Interviewer: The target is a DUF5071 domain-containing protein from Paenibacillus, with this sequence: MTESNHLIPKSKFDFGAIQRLQQLDPQALIPILSELLVWLQDINWPVAIPMSKILLIVPNEIVPHVRNVLHTNDSEWIEWCLQYIVSFLPVALIRKLEPELQRIAYSPTKEEVEGESHLTAQELLQTLDNH

The starting design is an 89-residue minibinder: QSVEMLLRSLKKELKVAAETLESYFEKQEELAEEIEENKDDPEKAIELLEELIMIFRFMKELREDMRKAVEKLIAAIRGEDDDDDDDDQ

Folding the sequences together gives this model.
Amino acid sequence: MTESNHLIPKSKFDFGAIQRLQQLDPQALIPILSELLVWLQDINWPVAIPMSKILLIVPNEIVPHVRNVLHTNDSEWIEWCLQYIVSFLPVALIRKLEPELQRIAYSPTKEEVEGESHLTAQELLQTLDNH
Amino acid sequence: QSVEMLLRSLKKELKVAAETLESYFEKQEELAEEIEENKDDPEKAIELLEELIMIFRFMKELREDMRKAVEKLIAAIRGEDDDDDDDDQ
């Protein structure tokens, strides 16, 4: 077994990995966050929603990884990060993603419009304006 | 959040939940077939049954998430109803 390999799901049905992650000291999540975040690429993967809750255990540390996703061209991964991670972050952390939210809200790709990510980003920006 | 924002979010969450439950039901059906195929191997059958229990636990979690989302929307609507002119009605 490679290091940490038992903590990263081996399939979309690897609930054993989810249970091990749920019992882990939060600091131990930090080195593998980028590998865990890939499991939100399809929210219908059975491990995806449970994974999103695990990632929110370390909200300060997930922000740079979410920012990286928001700079990709994977519109579905972007939407699920907005809906299942960013929308649950404290306002101070959402504000750190404001440049990316502005781009998606007002200069979206066609795929981002089809997934309504521009609307999700606009709503998140409204949250910032109300604080 | 506004009621409109919560409603759009709930519509998305319900659609995601329905599609995710379809994935869980597909896996449940696959496990049922595998259990039958391994009925003469008790150790393997137990392993498959334990996977089935895990699927049920995550289905329960998903339903609980939806209940909480609906309750959040109801609470938001009730906050707006408290501001209505009930005095005149």

How does it sit?

Designer: With two helices against the target. On the first, binder R8 and K12 meet target glutamates, while Y24 and K27 rest on target F15 and F13, respectively. On the second, binder M54 and F58 lie against target F15, and D65 pairs with target K53. All structures and binding effects here are computed predictions, not measurements.

Interviewer: Taking the best design so far as the template each time, what about R8K with E19D?

Designer: Binder R8 forms salt bridges with target E116 and E123, hydrogen-bonds to T120 and leans on L119; binder E19 lies against target N44. Predicted binding is weaker. D19 still meets N44, but K8 keeps only the E116 bridge, and binder S9 loses its hydrogen bond to target Q83. Lysine probably cannot span as many partners as arginine's broad guanidinium group.

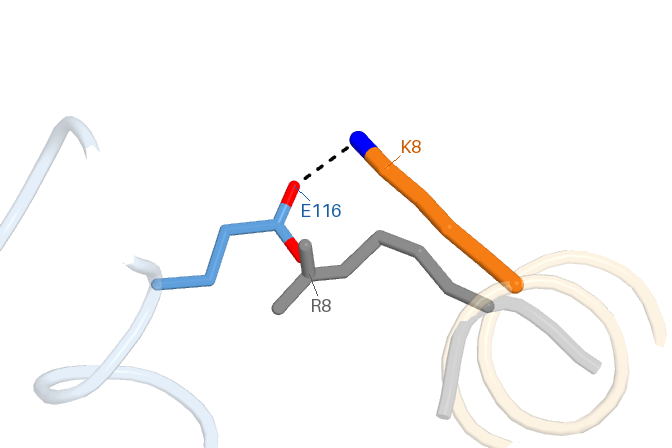
R8K beside target E116, with the old binder laid onto the new pose; in close-ups, old side chains are gray, new ones orange and target residues blue. Only one of the repeated predictions is pictured each time, with dashes for its possible hydrogen bonds; a bond that most other predictions lack is treated as absent in the text.

Interviewer: And K12P?

Designer: Binder K12 bridges to target E79 and hydrogen-bonds to T120. The candidate ranks far worse, with no reliable pose. Proline removes the charge and likely disrupts the helix.

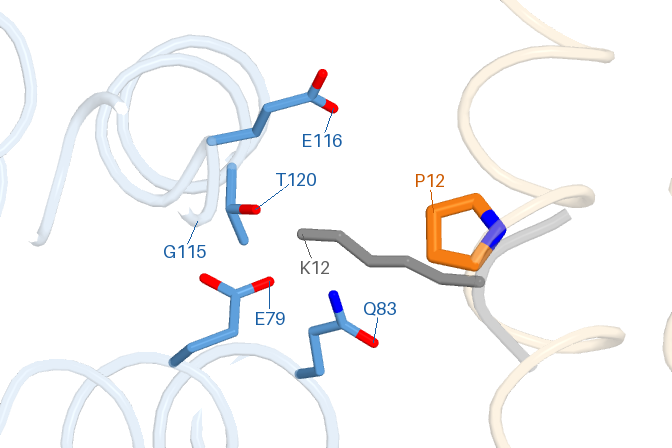
K12P with target E79, E116 and T120.

Interviewer: What happens with Y24T and E61R?

Designer: Binder Y24 covers target F15 and P46 and hydrogen-bonds to the P46 backbone; binder E61 grazes target K53. Predicted binding is far weaker, and the pose is uncertain. Threonine may be too short, or arginine may repel K53.

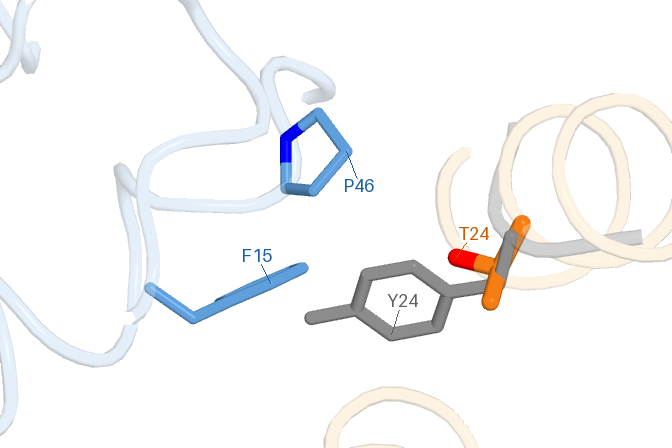
Y24T near target F15 and P46, with the variant laid onto the earlier pose.

Interviewer: S23T?

Designer: Binder S23 brushes target F13, N44 and P46. The candidate ranks about the same, so the template stays. T23 settles against P46, apparently adding little.

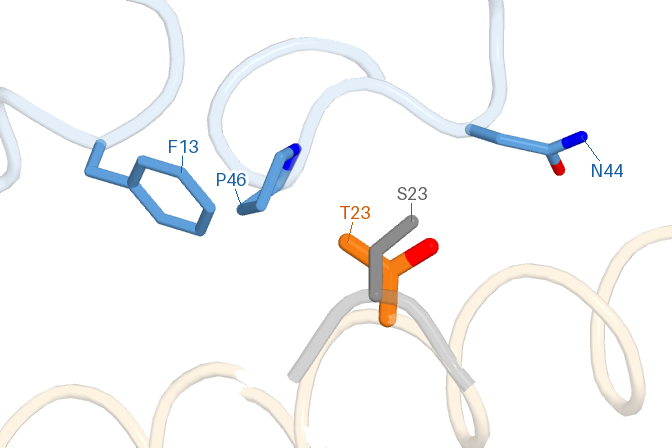
S23T with target F13, N44 and P46.

Interviewer: How about S9L?

Designer: Binder S9 hydrogen-bonds to target Q83. Predicted binding is essentially unchanged, and the template stays. L9 merely skims target E123, suggesting that the hydrogen bond is dispensable.

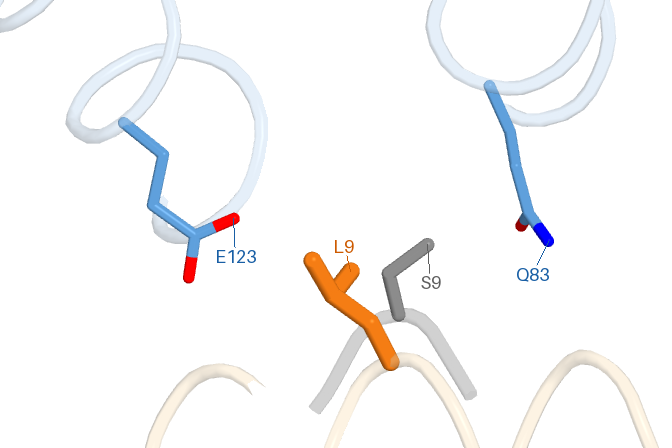
S9L with target Q83 and E123.

Interviewer: Suppose R8K comes with R57L.

Designer: Binder R8 holds target E116, L119, T120 and E123, while binder R57 hardly reaches target Q19. This is expected to be a weaker binder. K8 only grazes L119, L57 has no lasting contact, and binder S9 again lets go of Q83. Losing arginine's network is the likely cause, though neither change is isolated.

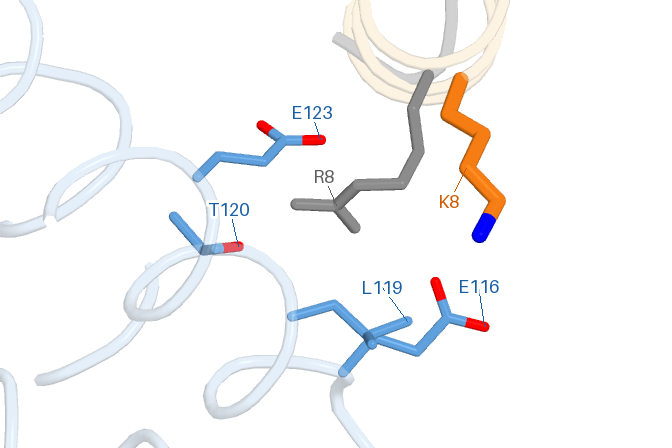
R8K with target E116, L119, T120 and E123.

Interviewer: What of S9K with M54L?

Designer: Binder S9 has its bond to target Q83, and binder M54 rests on target F15 and Q19. The candidate ranks better and becomes the template. K9 lightly touches target Q83 and S87, and L54 keeps methionine's partners. The less flexible leucine may suit F15, but the contacts don't explain the gain.

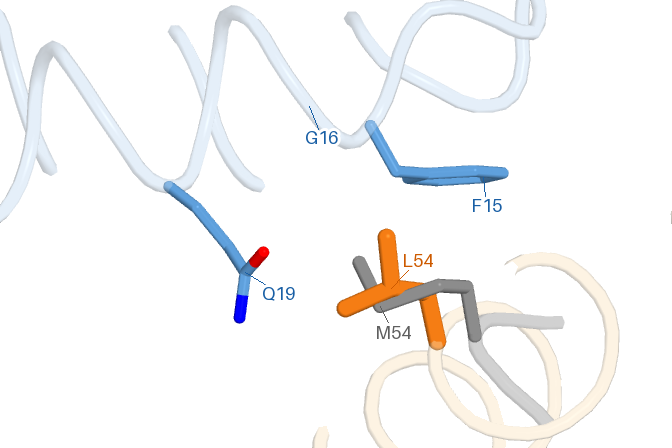
M54L with target F15, G16 and Q19.

Interviewer: And E19N with M66V?

Designer: Binder E19 now lies on target N44 and hydrogen-bonds to it; binder M66 has no regular target contact. Predicted binding is stronger, so both changes enter the template. N19 stays against N44 and V66 remains uninvolved. Elsewhere, binder K12 gains a salt bridge to target E116 and binder S23 meets target F13, while binder V16 leaves target W80. A small repositioning may help, though either change could be responsible.

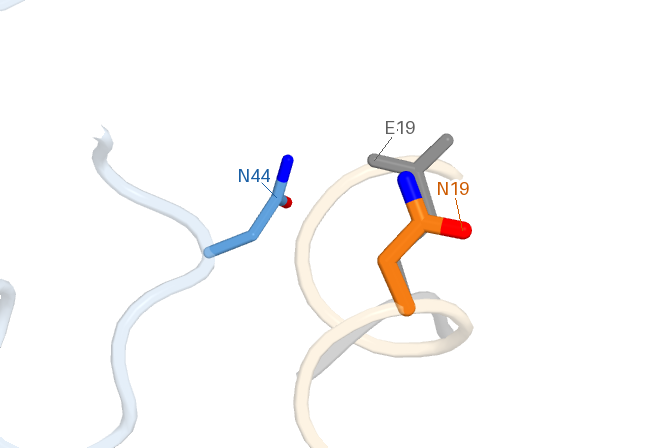
E19N with target N44.

Interviewer: How do S23A and R57V fare?

Designer: Binder S23 sits against target F13 and P46, and binder R57 hydrogen-bonds to target Q22. The ranking barely moves, and the template stays. A23 keeps serine's partners, V57 loses touch with the target, and binder F58 picks up target Q19. Neither the hydroxyl nor the Q22 bond seems essential.

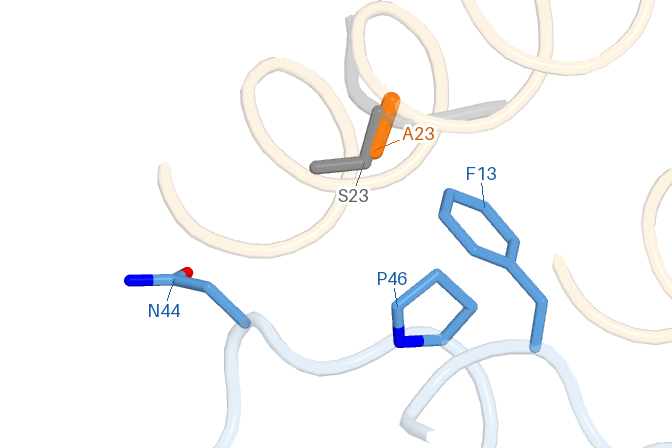
S23A with target F13, N44 and P46.

Interviewer: E13Q with F58V?

Designer: Binder E13 skims target Q83 and Y84; binder F58 lies across target F15, I18 and P50. The pair ranks worse. Q13 still brushes Y84, but V58 reaches only P50. Binder V16 regains target W80, while S23 loses target F13. Valine is probably too small for this hydrophobic patch.

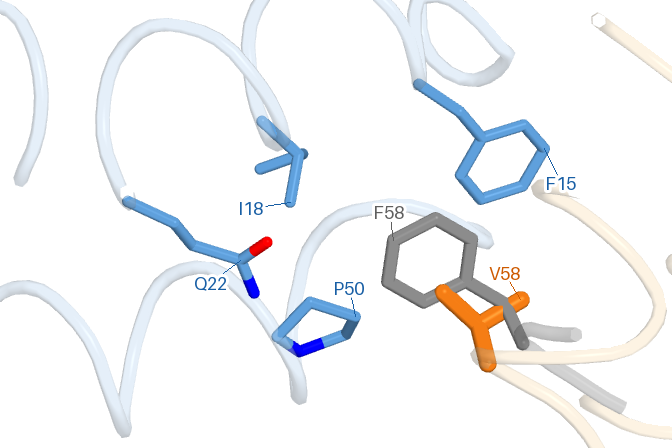
F58V with target F15, I18, Q22 and P50.

Interviewer: What about R8Q and K27R?

Designer: Binder R8 engages target E116, L119, T120 and E123, and binder K27 rests on target F13. Weaker binding is predicted. R27 keeps F13, but Q8 makes no persistent contact. Binder K12 also loses its backbone bond to target G115 and its packing on E116, and binder S23 slips off F13. A neutral amide seems a poor match for the glutamates.

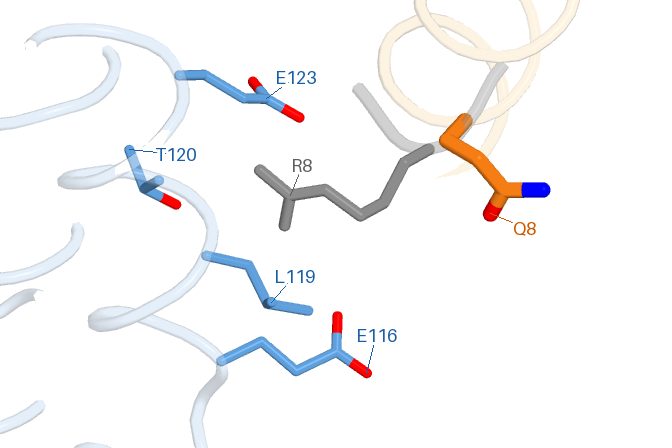
R8Q with target E116, L119, T120 and E123.

Interviewer: And R8Y with L54F?

Designer: Binder R8 has that same network, and binder L54 sits on target F15. The candidate is expected to be a far weaker binder. Y8 only leans on target E116, displacing or at least coinciding with the loss of binder K12's packing there. F54 meets target F15 and Q19. The lost salt bridges probably matter, and the ring at 54 may add crowding.

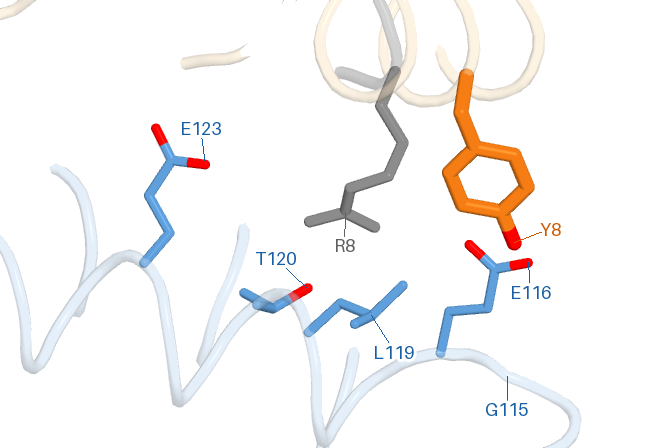
R8Y with target E116, L119, T120 and E123.

Interviewer: What do S23Y and F58I do?

Designer: Binder S23 touches target F13 and P46; binder F58 covers target F15, I18 and P50. Together the changes rank far worse. Y23 spreads over target K12, F13, N44 and P46, but I58 misses I18, and the binder's own K12 loses target E116. Tyrosine may wedge the helix aside while isoleucine underfills its patch.

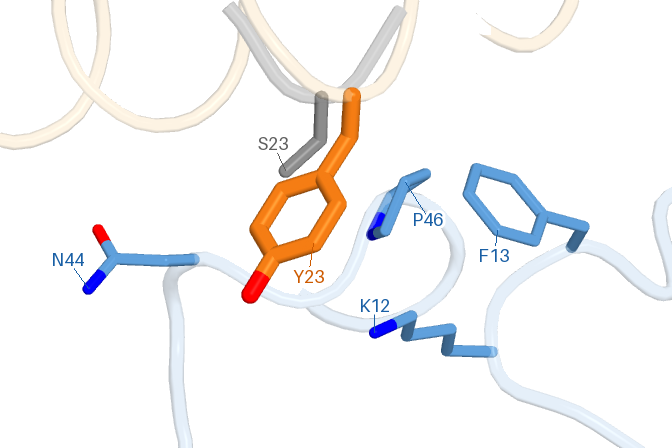
S23Y with target K12, F13, N44 and P46.

Interviewer: M5R with Y24W?

Designer: Binder M5 lies along target E123, and binder Y24 on target F15 and P46. Predicted binding is weaker. R5 touches E123 without a salt bridge, and W24 adds target F13 to tyrosine's partners. The contacts don't account for the loss, though tryptophan could be too bulky.

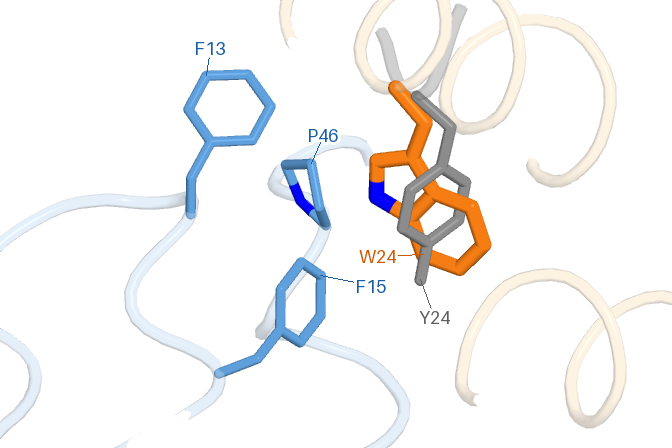
Y24W with target F13, F15 and P46.

Interviewer: How about F58I with L62H?

Designer: Binder F58 spans target F15, I18 and P50, and binder L62 grazes target I49. A far weaker binder is expected. I58 again misses I18, although H62 meets I49 and binder T20 gains target N44. Isoleucine probably covers less than the ring, and polar histidine may suit I49 poorly.

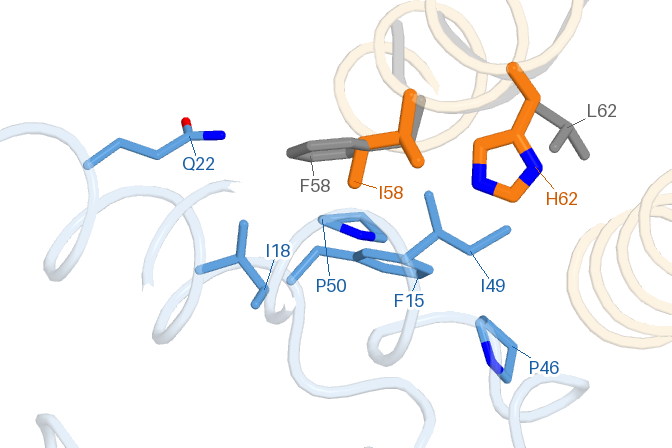
F58I and L62H with target F15, I18, I49 and P50.

Interviewer: And Y24M?

Designer: Binder Y24 rests on target F15 and P46. This candidate ranks better and becomes the template. M24 has the same partners, so the contacts alone give no reason. Methionine may have the reach threonine lacks while fitting more easily than a rigid ring.

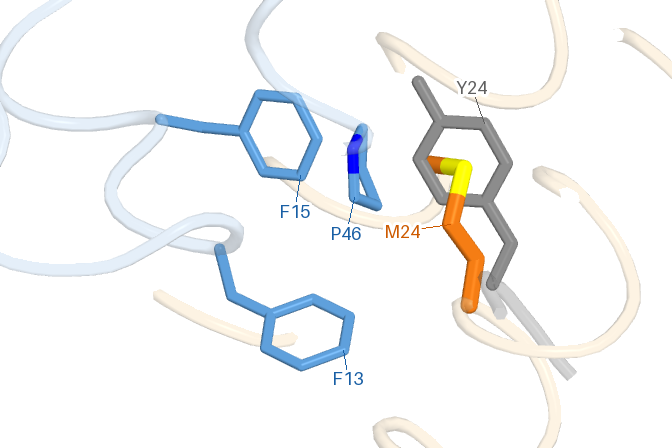
Y24M with target F13, F15 and P46.

Interviewer: What about T20I with F58Y?

Designer: Binder T20 hydrogen-bonds to the backbone of target N44 and touches P46; binder F58 covers target F15, I18 and P50. Predicted binding is about the same, so the template stays. I20 trades its hydrogen bond for packing on N44, while Y58 keeps the ring's contacts and bonds to target Q22. The changes may be individually neutral or may cancel.

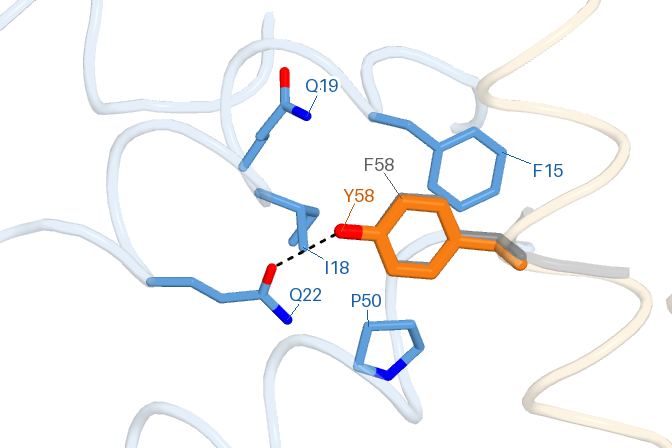
F58Y with target F15, I18, Q22 and P50.

Interviewer: Which design comes out best overall?

Designer: The one carrying S9K, E19N, Y24M, M54L and M66V. It ranks far better than the start, with a confidently predicted interface. Its sequence is: QSVEMLLRKLKKELKVAANTLESMFEKQEELAEEIEENKDDPEKAIELLEELILIFRFMKELREDVRKAVEKLIAAIRGEDDDDDDDDQ

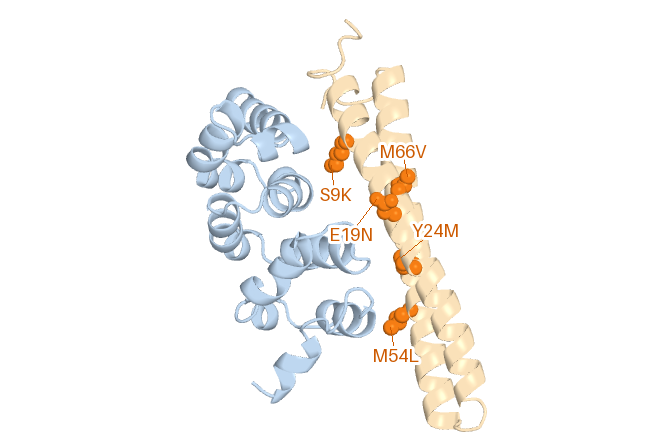
The final complex, with the target pale blue, the binder pale orange and side chains that differ from the start as orange spheres.

Interviewer: So what does this target want from a binder?

Designer: The predictions favor positive charge facing its glutamates: arginine at binder position 8 for target E116 and E123, and lysine at 12 for E79 and E116. Around target F15, they favor hydrophobic side chains of suitable size: methionine at binder position 24, leucine at 54, and phenylalanine or tyrosine at 58, which also covers target I18 and P50. Binder N19 and T20 hydrogen-bond to target N44, and D65 pairs with target K53, though its value is untested. Position 9 is tolerant, and 23 accepts small residues.

They argue against proline at 12, replacing R8, short or branched aliphatic side chains at 58, threonine or tryptophan at 24, and large rings at 23 or 54. Apart from proline, those warnings come from paired changes and are less certain. Touching more of the target does not by itself make predicted binding stronger.